# Minibinder variants against PTS sugar transporter subunit IIB

The target was subunit IIB of a PTS sugar transporter from Collinsella.

Target sequence: MIKLCRVDSRLVHGQTVFSWYPTLEANAILVVSDEYAASKERIQALRIAKPADAKLVVKSVEDSIVALNGSAVDKYELIVVAGNVHDACEVARACPKITSVNLGGARPLGDSVKELGPAVRLSQSDINEIKKAMADGIEFEVRQVASEKKRIVTSFDL

Starting 64-residue minibinder: GLPFDAEEVKRIVRKMSVEDTRLFTKNFYNQMDDTDDEMEFLLDLVKIYYKAAGLDDPYYDDIN

Predicted starting complex, target first:
Amino acid sequence: MIKLCRVDSRLVHGQTVFSWYPTLEANAILVVSDEYAASKERIQALRIAKPADAKLVVKSVEDSIVALNGSAVDKYELIVVAGNVHDACEVARACPKITSVNLGGARPLGDSVKELGPAVRLSQSDINEIKKAMADGIEFEVRQVASEKKRIVTSFDL
Amino acid sequence: GLPFDAEEVKRIVRKMSVEDTRLFTKNFYNQMDDTDDEMEFLLDLVKIYYKAAGLDDPYYDDIN
Repeated sequence: MIKLCRVDSRLVHGQTVFSWYPTLEANAILVVSDEYAASKERIQALRIAKPADAKLVVKSVEDSIVALNGSAVDKYELIVVAGNVHDACEVARACPKITSVNLGGARPLGDSVKELGPAVRLSQSDINEIKKAMADGIEFEVRQVASEKKRIVTSFDL
Repeated sequence: GLPFDAEEVKRIVRKMSVEDTRLFTKNFYNQMDDTDDEMEFLLDLVKIYYKAAGLDDPYYDDIN
């Protein structure tokens, strides 16, 4: 079961490890990143950072979509983490099992034009992609840790 | 730049036990910013750990 789809520019770090993973009773983490999937050293960094009992899988965006639409994910209590809004939207829009995206930590490559929370900074391109995914019926919500009150994104001040 | 002497810290970390090196690397990853300098330093720590641990091929897929 997909327990969470999260945007986190740090991918697997303290908030995911100490809040989301235990609170959701997860047992596996899929990291969605073309960059990380192509780098032995980056995969090693994630293996050091993960919860000790977690299964860690690092896949490109394309391979993640294939895996998430298959039956293999049904064996796991899975957290899906993407490093930016673009990758999260690509996965969520292509994977019917994903109906909500958590904005935990987002830092745009370009100029930030909106801040939705202390760690959620969005470019115009990020906003445009979120709007497309929202039009498909995907919920976006802002929380850094699982104990926070869920705040659903309904609009942007343009 | 880094807010610390990267070569001095790496020199100290190379003297640590394998487990202390792992814990140091894990703690740094959890606390770092997403700067190019800090990412480069993290990857240096990762190399020190895996060399000390005896894992010469640092990538393997453990989920199948």

The site included the target's R10 loop and a helical stretch from K40 to A49. The binder's second and third helices lay against this surface, while its tail reached target V57 and Y76. All structures and outcomes here were computed predictions, and none was measured.

## Trial 1: R22D

R22, in the binder's second helix, only grazed target I48. With R22D, predicted binding went down relative to the starting design. The variant could not be placed reliably on the target, and so faint an original contact did not explain the loss.

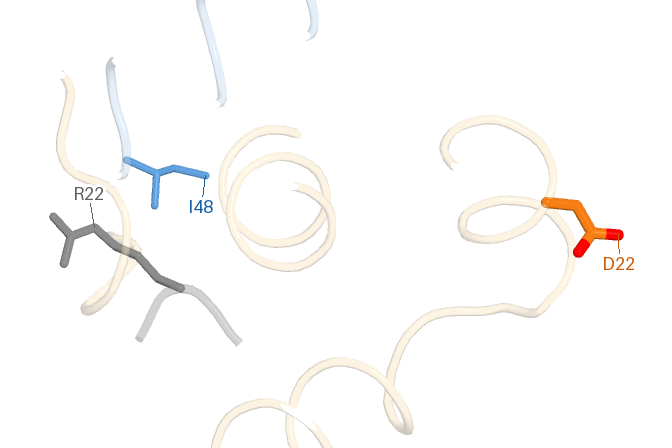
R22D near target I48, laid onto the earlier pose, with the old side chain gray, the new one orange and the target's residues blue. Throughout, dashed lines are the polar contacts of just the one model drawn; the text counts only contacts that most of the models share.

## Trial 2: L43H

L43, in the binder's third helix, rested against target E41 and R42. Relative to the current lead, L43H made the predicted interaction weaker. No dependable binding arrangement emerged. Leucine may have suited the hydrocarbon stems of those charged side chains better than a polar ring did.

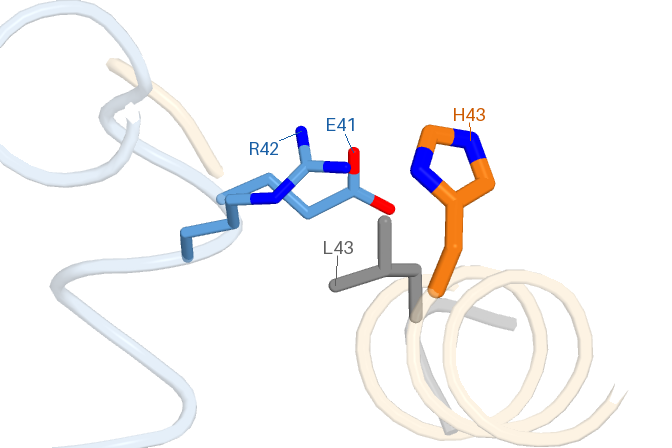
L43H beside target E41 and R42.

## Trial 3: M39D

Binder M39, also in the third helix, brushed target Y36 and R42. The M39D swap was predicted to hurt binding, and the binder's placement became uncertain. Aspartate is poor at supporting a helix and may have disturbed the fold, though the contacts could not establish this.

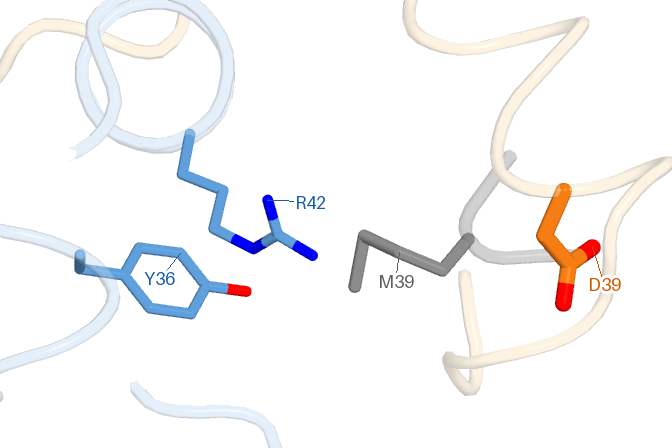
M39D near target Y36 and R42, superimposed on the earlier pose.

## Trial 4: M32L

Binder loop residue M32 hydrogen-bonded to target R10 through its backbone. The prediction placed M32L level with the current lead, and it was not kept. Leucine retained the bond and leaned on R10, while binder N30 gained a backbone bond to that arginine. These additions apparently mattered little.

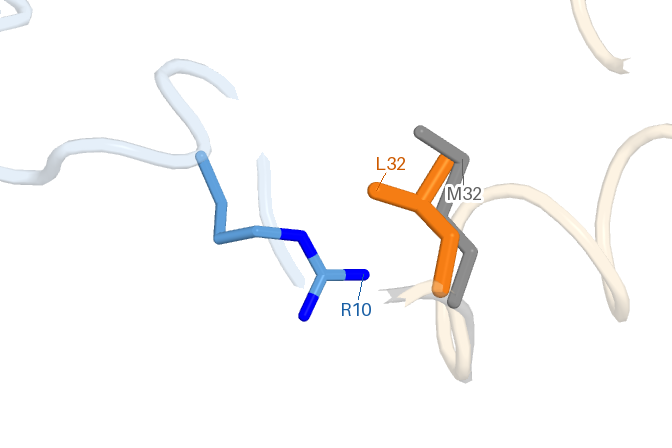
M32L beside target R10.

## Trial 5: K26E

K26, in the binder's second helix, skimmed target I48, A49 and K50. With K26E in place, the binder matched the current lead in predicted binding, so lysine stayed. Glutamate only grazed I48, suggesting too little engagement here for the charge reversal to matter.

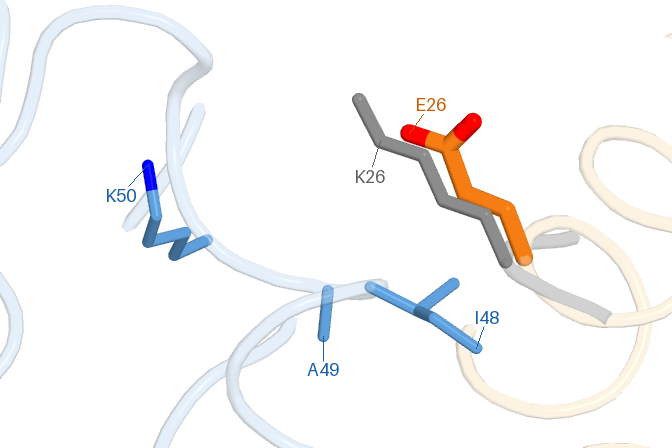
K26E near target I48, A49 and K50.

## Trial 6: M32E

This swap put an acid at binder M32, whose backbone bonded to target R10. Predicted binding went down, and no reliable complex was obtained. Since leucine had been tolerated, the position probably needed a hydrophobic side chain despite the nearby positive charge.

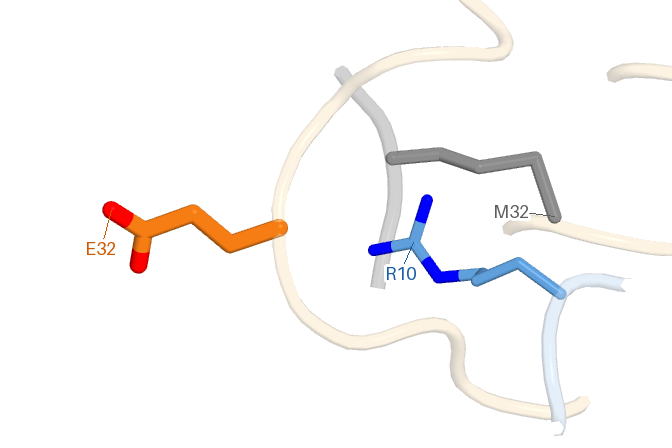
M32E near target R10, overlaid on the earlier pose.

## Trial 7: N30F

N30, in the binder's second helix, hydrogen-bonded to the backbone of target G14. N30F made the modelled interaction stronger, and the variant became the current lead.

The ring settled against target H13, G14, V17, F18 and A49, while binder P58 lost contact with target Q44. Covering this largely nonpolar patch was probably worth more than the hydrogen bond, for which water could compete.

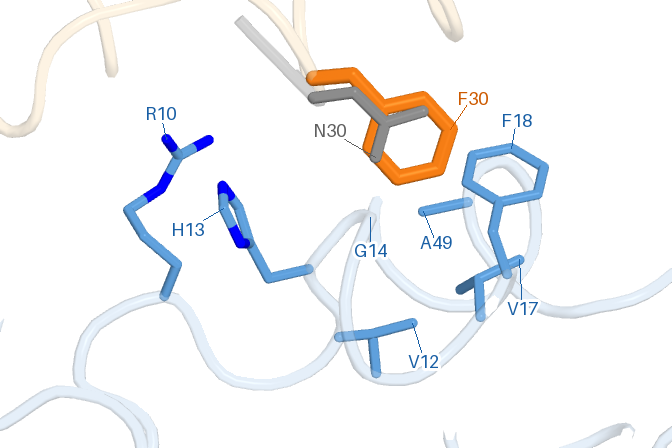
N30F among target R10, V12, H13, G14, V17, F18 and A49.

## Trial 8: D61V

D61, in the binder's tail, made marginal contact with target V57. The D61V swap was neutral for predicted binding and was set aside. Valine merely brushed target R47, apparently finding little hydrophobic surface to cover.

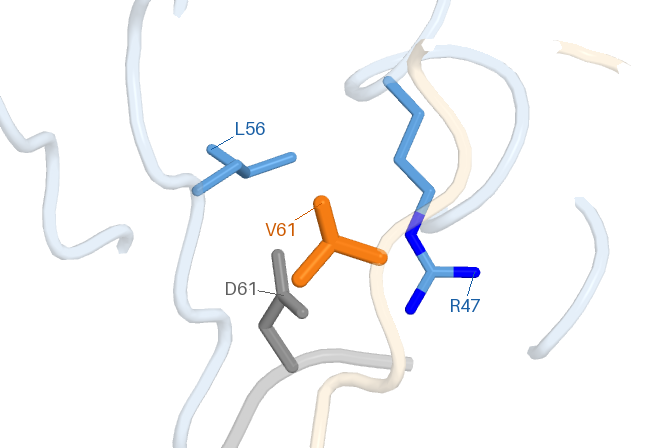
D61V near target R47 and L56, with the old binder laid onto the new pose.

## Trial 9: Y29L

Y29, in the binder's second helix, hydrogen-bonded to the backbones of target R10 and V12 and lay against V12 and A49. Its own backbone also bonded to R10. Modelling placed Y29L level with the current lead, and tyrosine stayed.

Leucine kept only the bond from its own backbone and contacted target A45 and A49. Binder F30 gained a backbone bond to target H13, and the tail added contacts with target A72 and K75, possibly offsetting the losses.

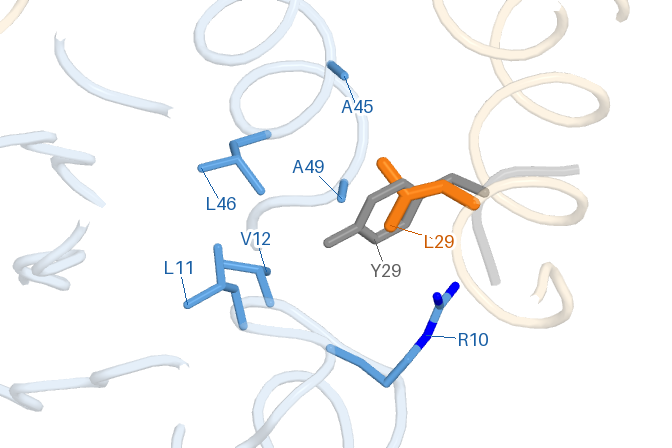
Y29L among target R10, L11, V12, A45, L46 and A49.

## Trial 10: D57E

Binder tail residue D57 had initially paired with target K40 but had no stable target contact in the current lead. With D57E in place, the binder was predicted to outperform that lead, and the swap was carried forward.

Glutamate also lacked a lasting partner. Further along, binder I63 gained contact with target A72, and the backbone of binder N64 bonded to target K75 and Y76. The benefit may have come indirectly, from a better-seated tail.

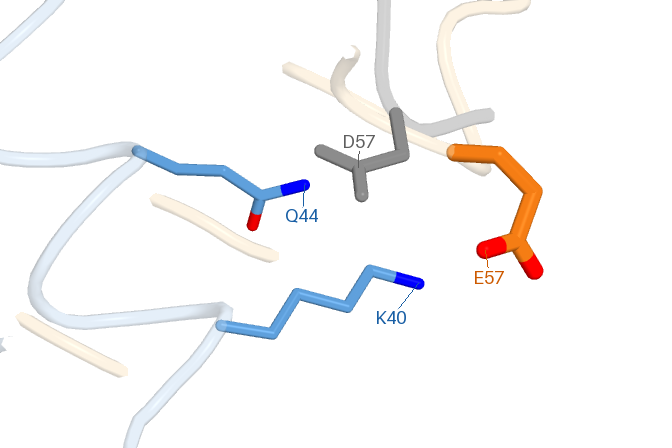
D57E near target K40 and Q44.

## Trial 11: F30I

Binder F30 now covered target H13, G14, F18 and A49. With F30I, predicted binding went down sharply.

Isoleucine reached only F18. Binder Y29 traded its packing and hydrogen bond with target V12 for contacts with A45 and L46, and binder D34 lost its salt bridge to target R10. Hydrophobicity alone seemed insufficient: a shorter, branched side chain probably could not fill the ring's space.

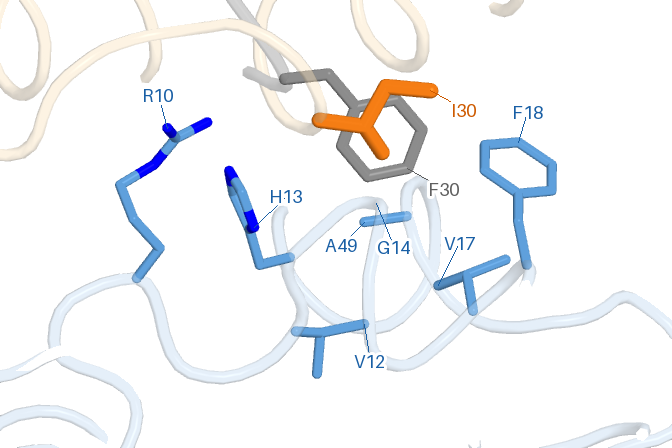
F30I among target R10, V12, H13, G14, V17, F18 and A49.

## Trial 12: K47R

K47, in the binder's third helix, lay against target E41. K47R made the computed interaction neither stronger nor weaker and was not adopted. Arginine kept the contact and added a salt bridge to E41, whose value may have been cancelled by the cost of shedding water.

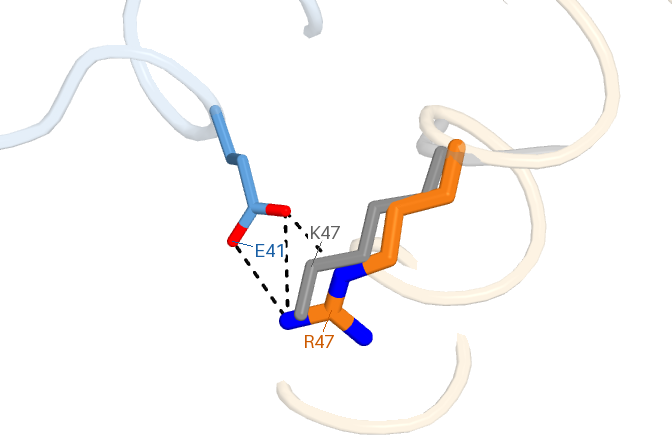
K47R beside target E41.

## Trial 13: F30D

Aspartate replaced the binder's F30 ring, which rested on target H13, G14, F18 and A49. The swap hurt predicted binding, and phenylalanine stayed.

Aspartate only skimmed target R10, H13 and G14. Binder Y29 again shifted from target V12 toward A45 and L46, losing its bonds to the R10 and V12 backbones. Like asparagine and isoleucine, aspartate probably covered too little of the patch.

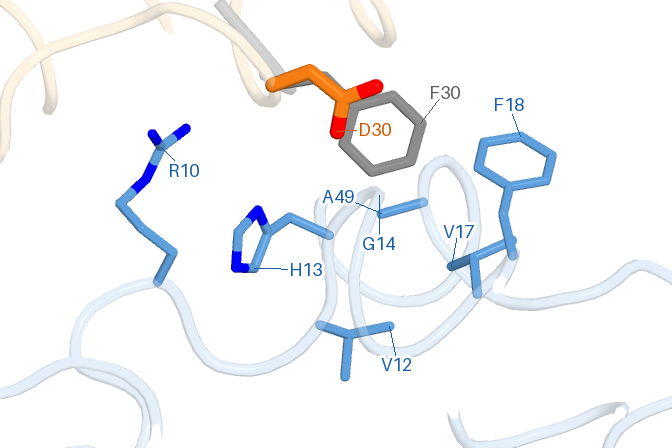
F30D among target R10, V12, H13, G14, V17, F18 and A49.

## Trial 14: Y50M

Y50, in the binder's third helix, sat against target Q44 and I48. The prediction placed Y50M above the current lead, and it was kept.

Methionine contacted target K40, E41 and Q44. Binder R22, Y29 and V46 gained contacts with target I48, A45 and E41, respectively, although binder F30 lost target F18. A slimmer, flexible side chain may have let the helices fit together more closely.

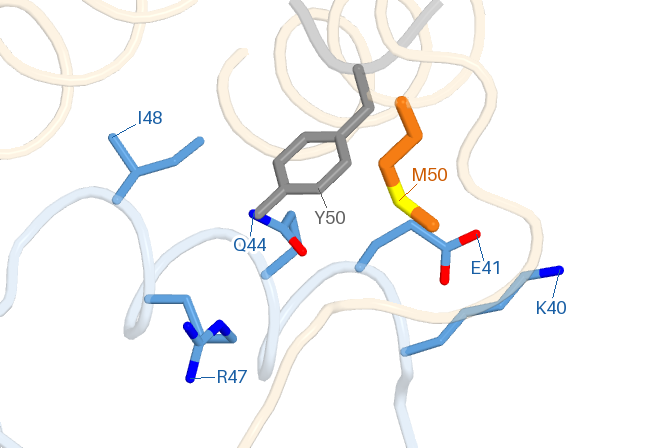
Y50M among target K40, E41, Q44, R47 and I48.

## Trial 15: Y59E

Binder tail residue Y59 leaned on target R47. With Y59E in place, the binder outperformed the current lead in the prediction and replaced it.

Glutamate formed a salt bridge and a backbone hydrogen bond with R47, and binder D61 paired with target K55. Binder F30 regained target V17, while binder M50 lost target K40 and E41. Matching an acidic tail to this basic surface was the likely benefit.

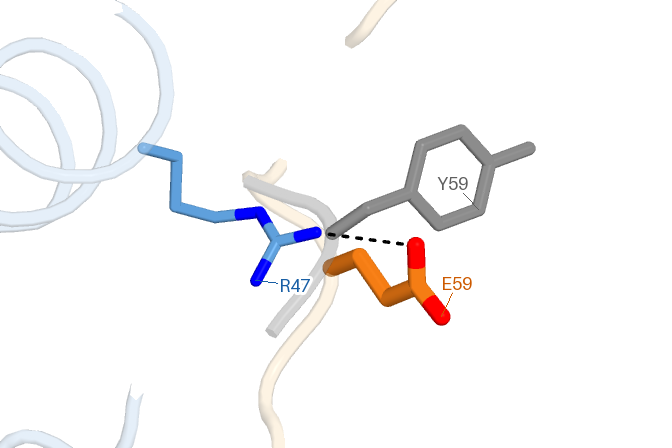
Y59E beside target R47.

## Trial 16: D34Y

Binder loop residue D34 rested against target R10. With D34Y, predicted binding stayed put, so aspartate remained. Tyrosine reached target R10 and H13, and binder D61 gained a salt bridge to target R47. However, binder Y29 and M32 lost their hydrogen bonds with R10, plausibly cancelling those gains.

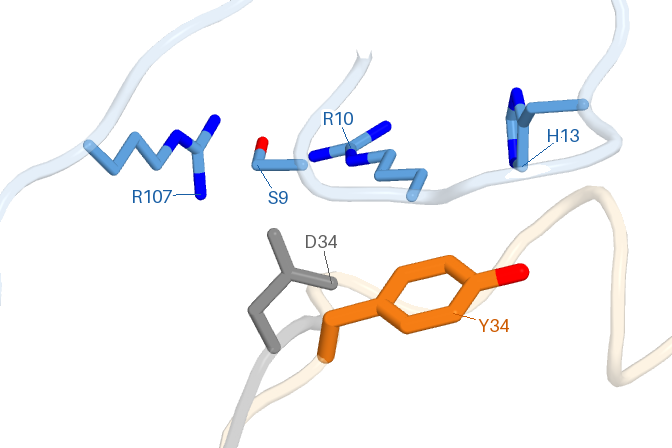
D34Y among target S9, R10, H13 and R107.

## Trial 17: E57Q

Binder E57 only just reached target K40. Relative to the current lead, E57Q left the modelled interaction about as strong and was not kept. Glutamine made the same faint contact, suggesting that the earlier gain here did not require a negative charge.

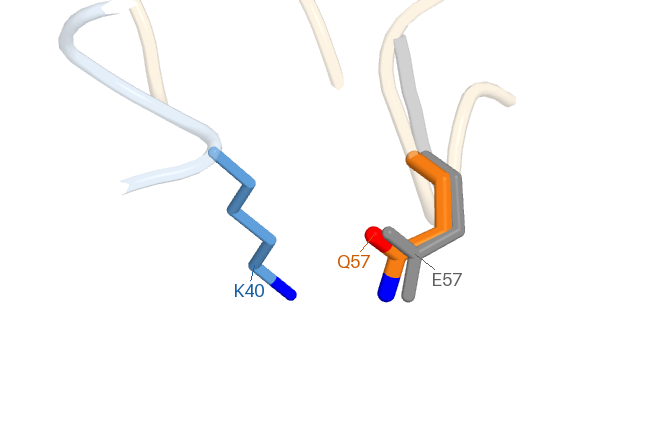
E57Q near target K40.

## Trial 18: Q31G

Q31, at the end of the binder's second helix, had no persistent target contact. The Q31G swap was neutral for predicted binding, and glutamine stayed. Glycine likewise found no partner. Binder D61 switched its salt bridge from target K55 to R47, and binder E59 lost its backbone bond to R47, apparently at no net cost.

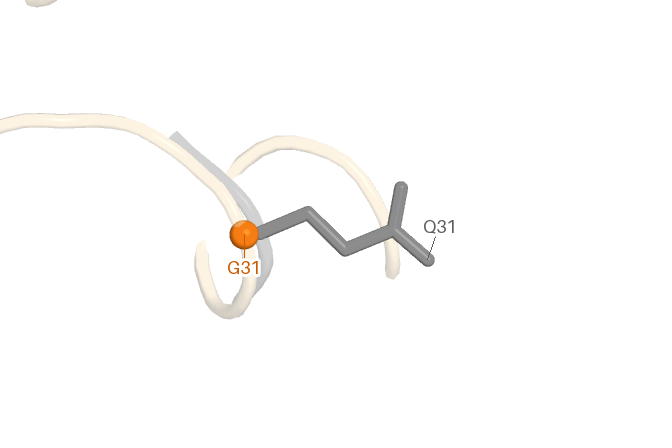
Q31G, with no target residue close enough to be drawn.

## The final design and what the target favored

The best design came from trial 15 and carried N30F, Y50M, D57E and Y59E. Its predicted binding was far better than that of the start, and its interface was modelled with confidence.

Final sequence: GLPFDAEEVKRIVRKMSVEDTRLFTKNFYFQMDDTDDEMEFLLDLVKIYMKAAGLDEPEYDDIN

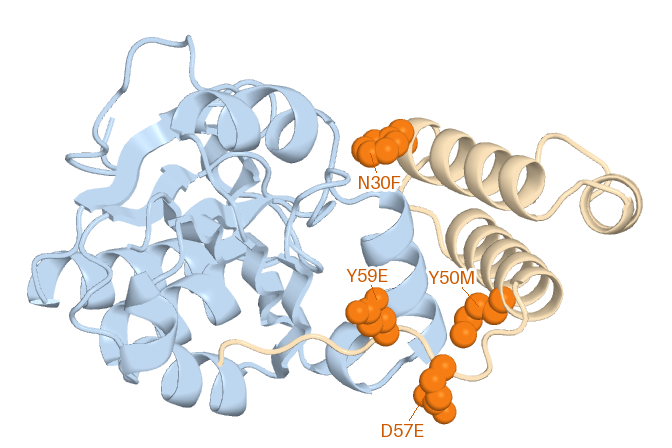
The final complex, with the target pale blue, the binder pale orange and the side chains that differ from the start as orange spheres.

The predictions favored an aromatic ring at binder position 30, covering the patch around target H13, G14, V17 and A49. Next to it, position 29 accepted tyrosine or leucine, and position 32 accepted methionine or leucine, both holding target R10 through backbone bonds. Along the target's E41 to Q44 stretch, they preferred nonpolar, nonaromatic side chains: leucine at binder position 43 and methionine at 50.

In the binder's tail, they favored glutamate at 59, facing target R47, and the longer glutamate or glutamine over aspartate at 57. Binder I63, seated among target L30, V57, A72, V73 and Y76, was never varied. Added contacts at binder positions 34 and 47 brought no predicted gain. The choices to avoid, according to the predictions, were acids at binder positions 22, 30, 32 and 39, histidine at 43 and, above all, isoleucine in place of the ring at 30.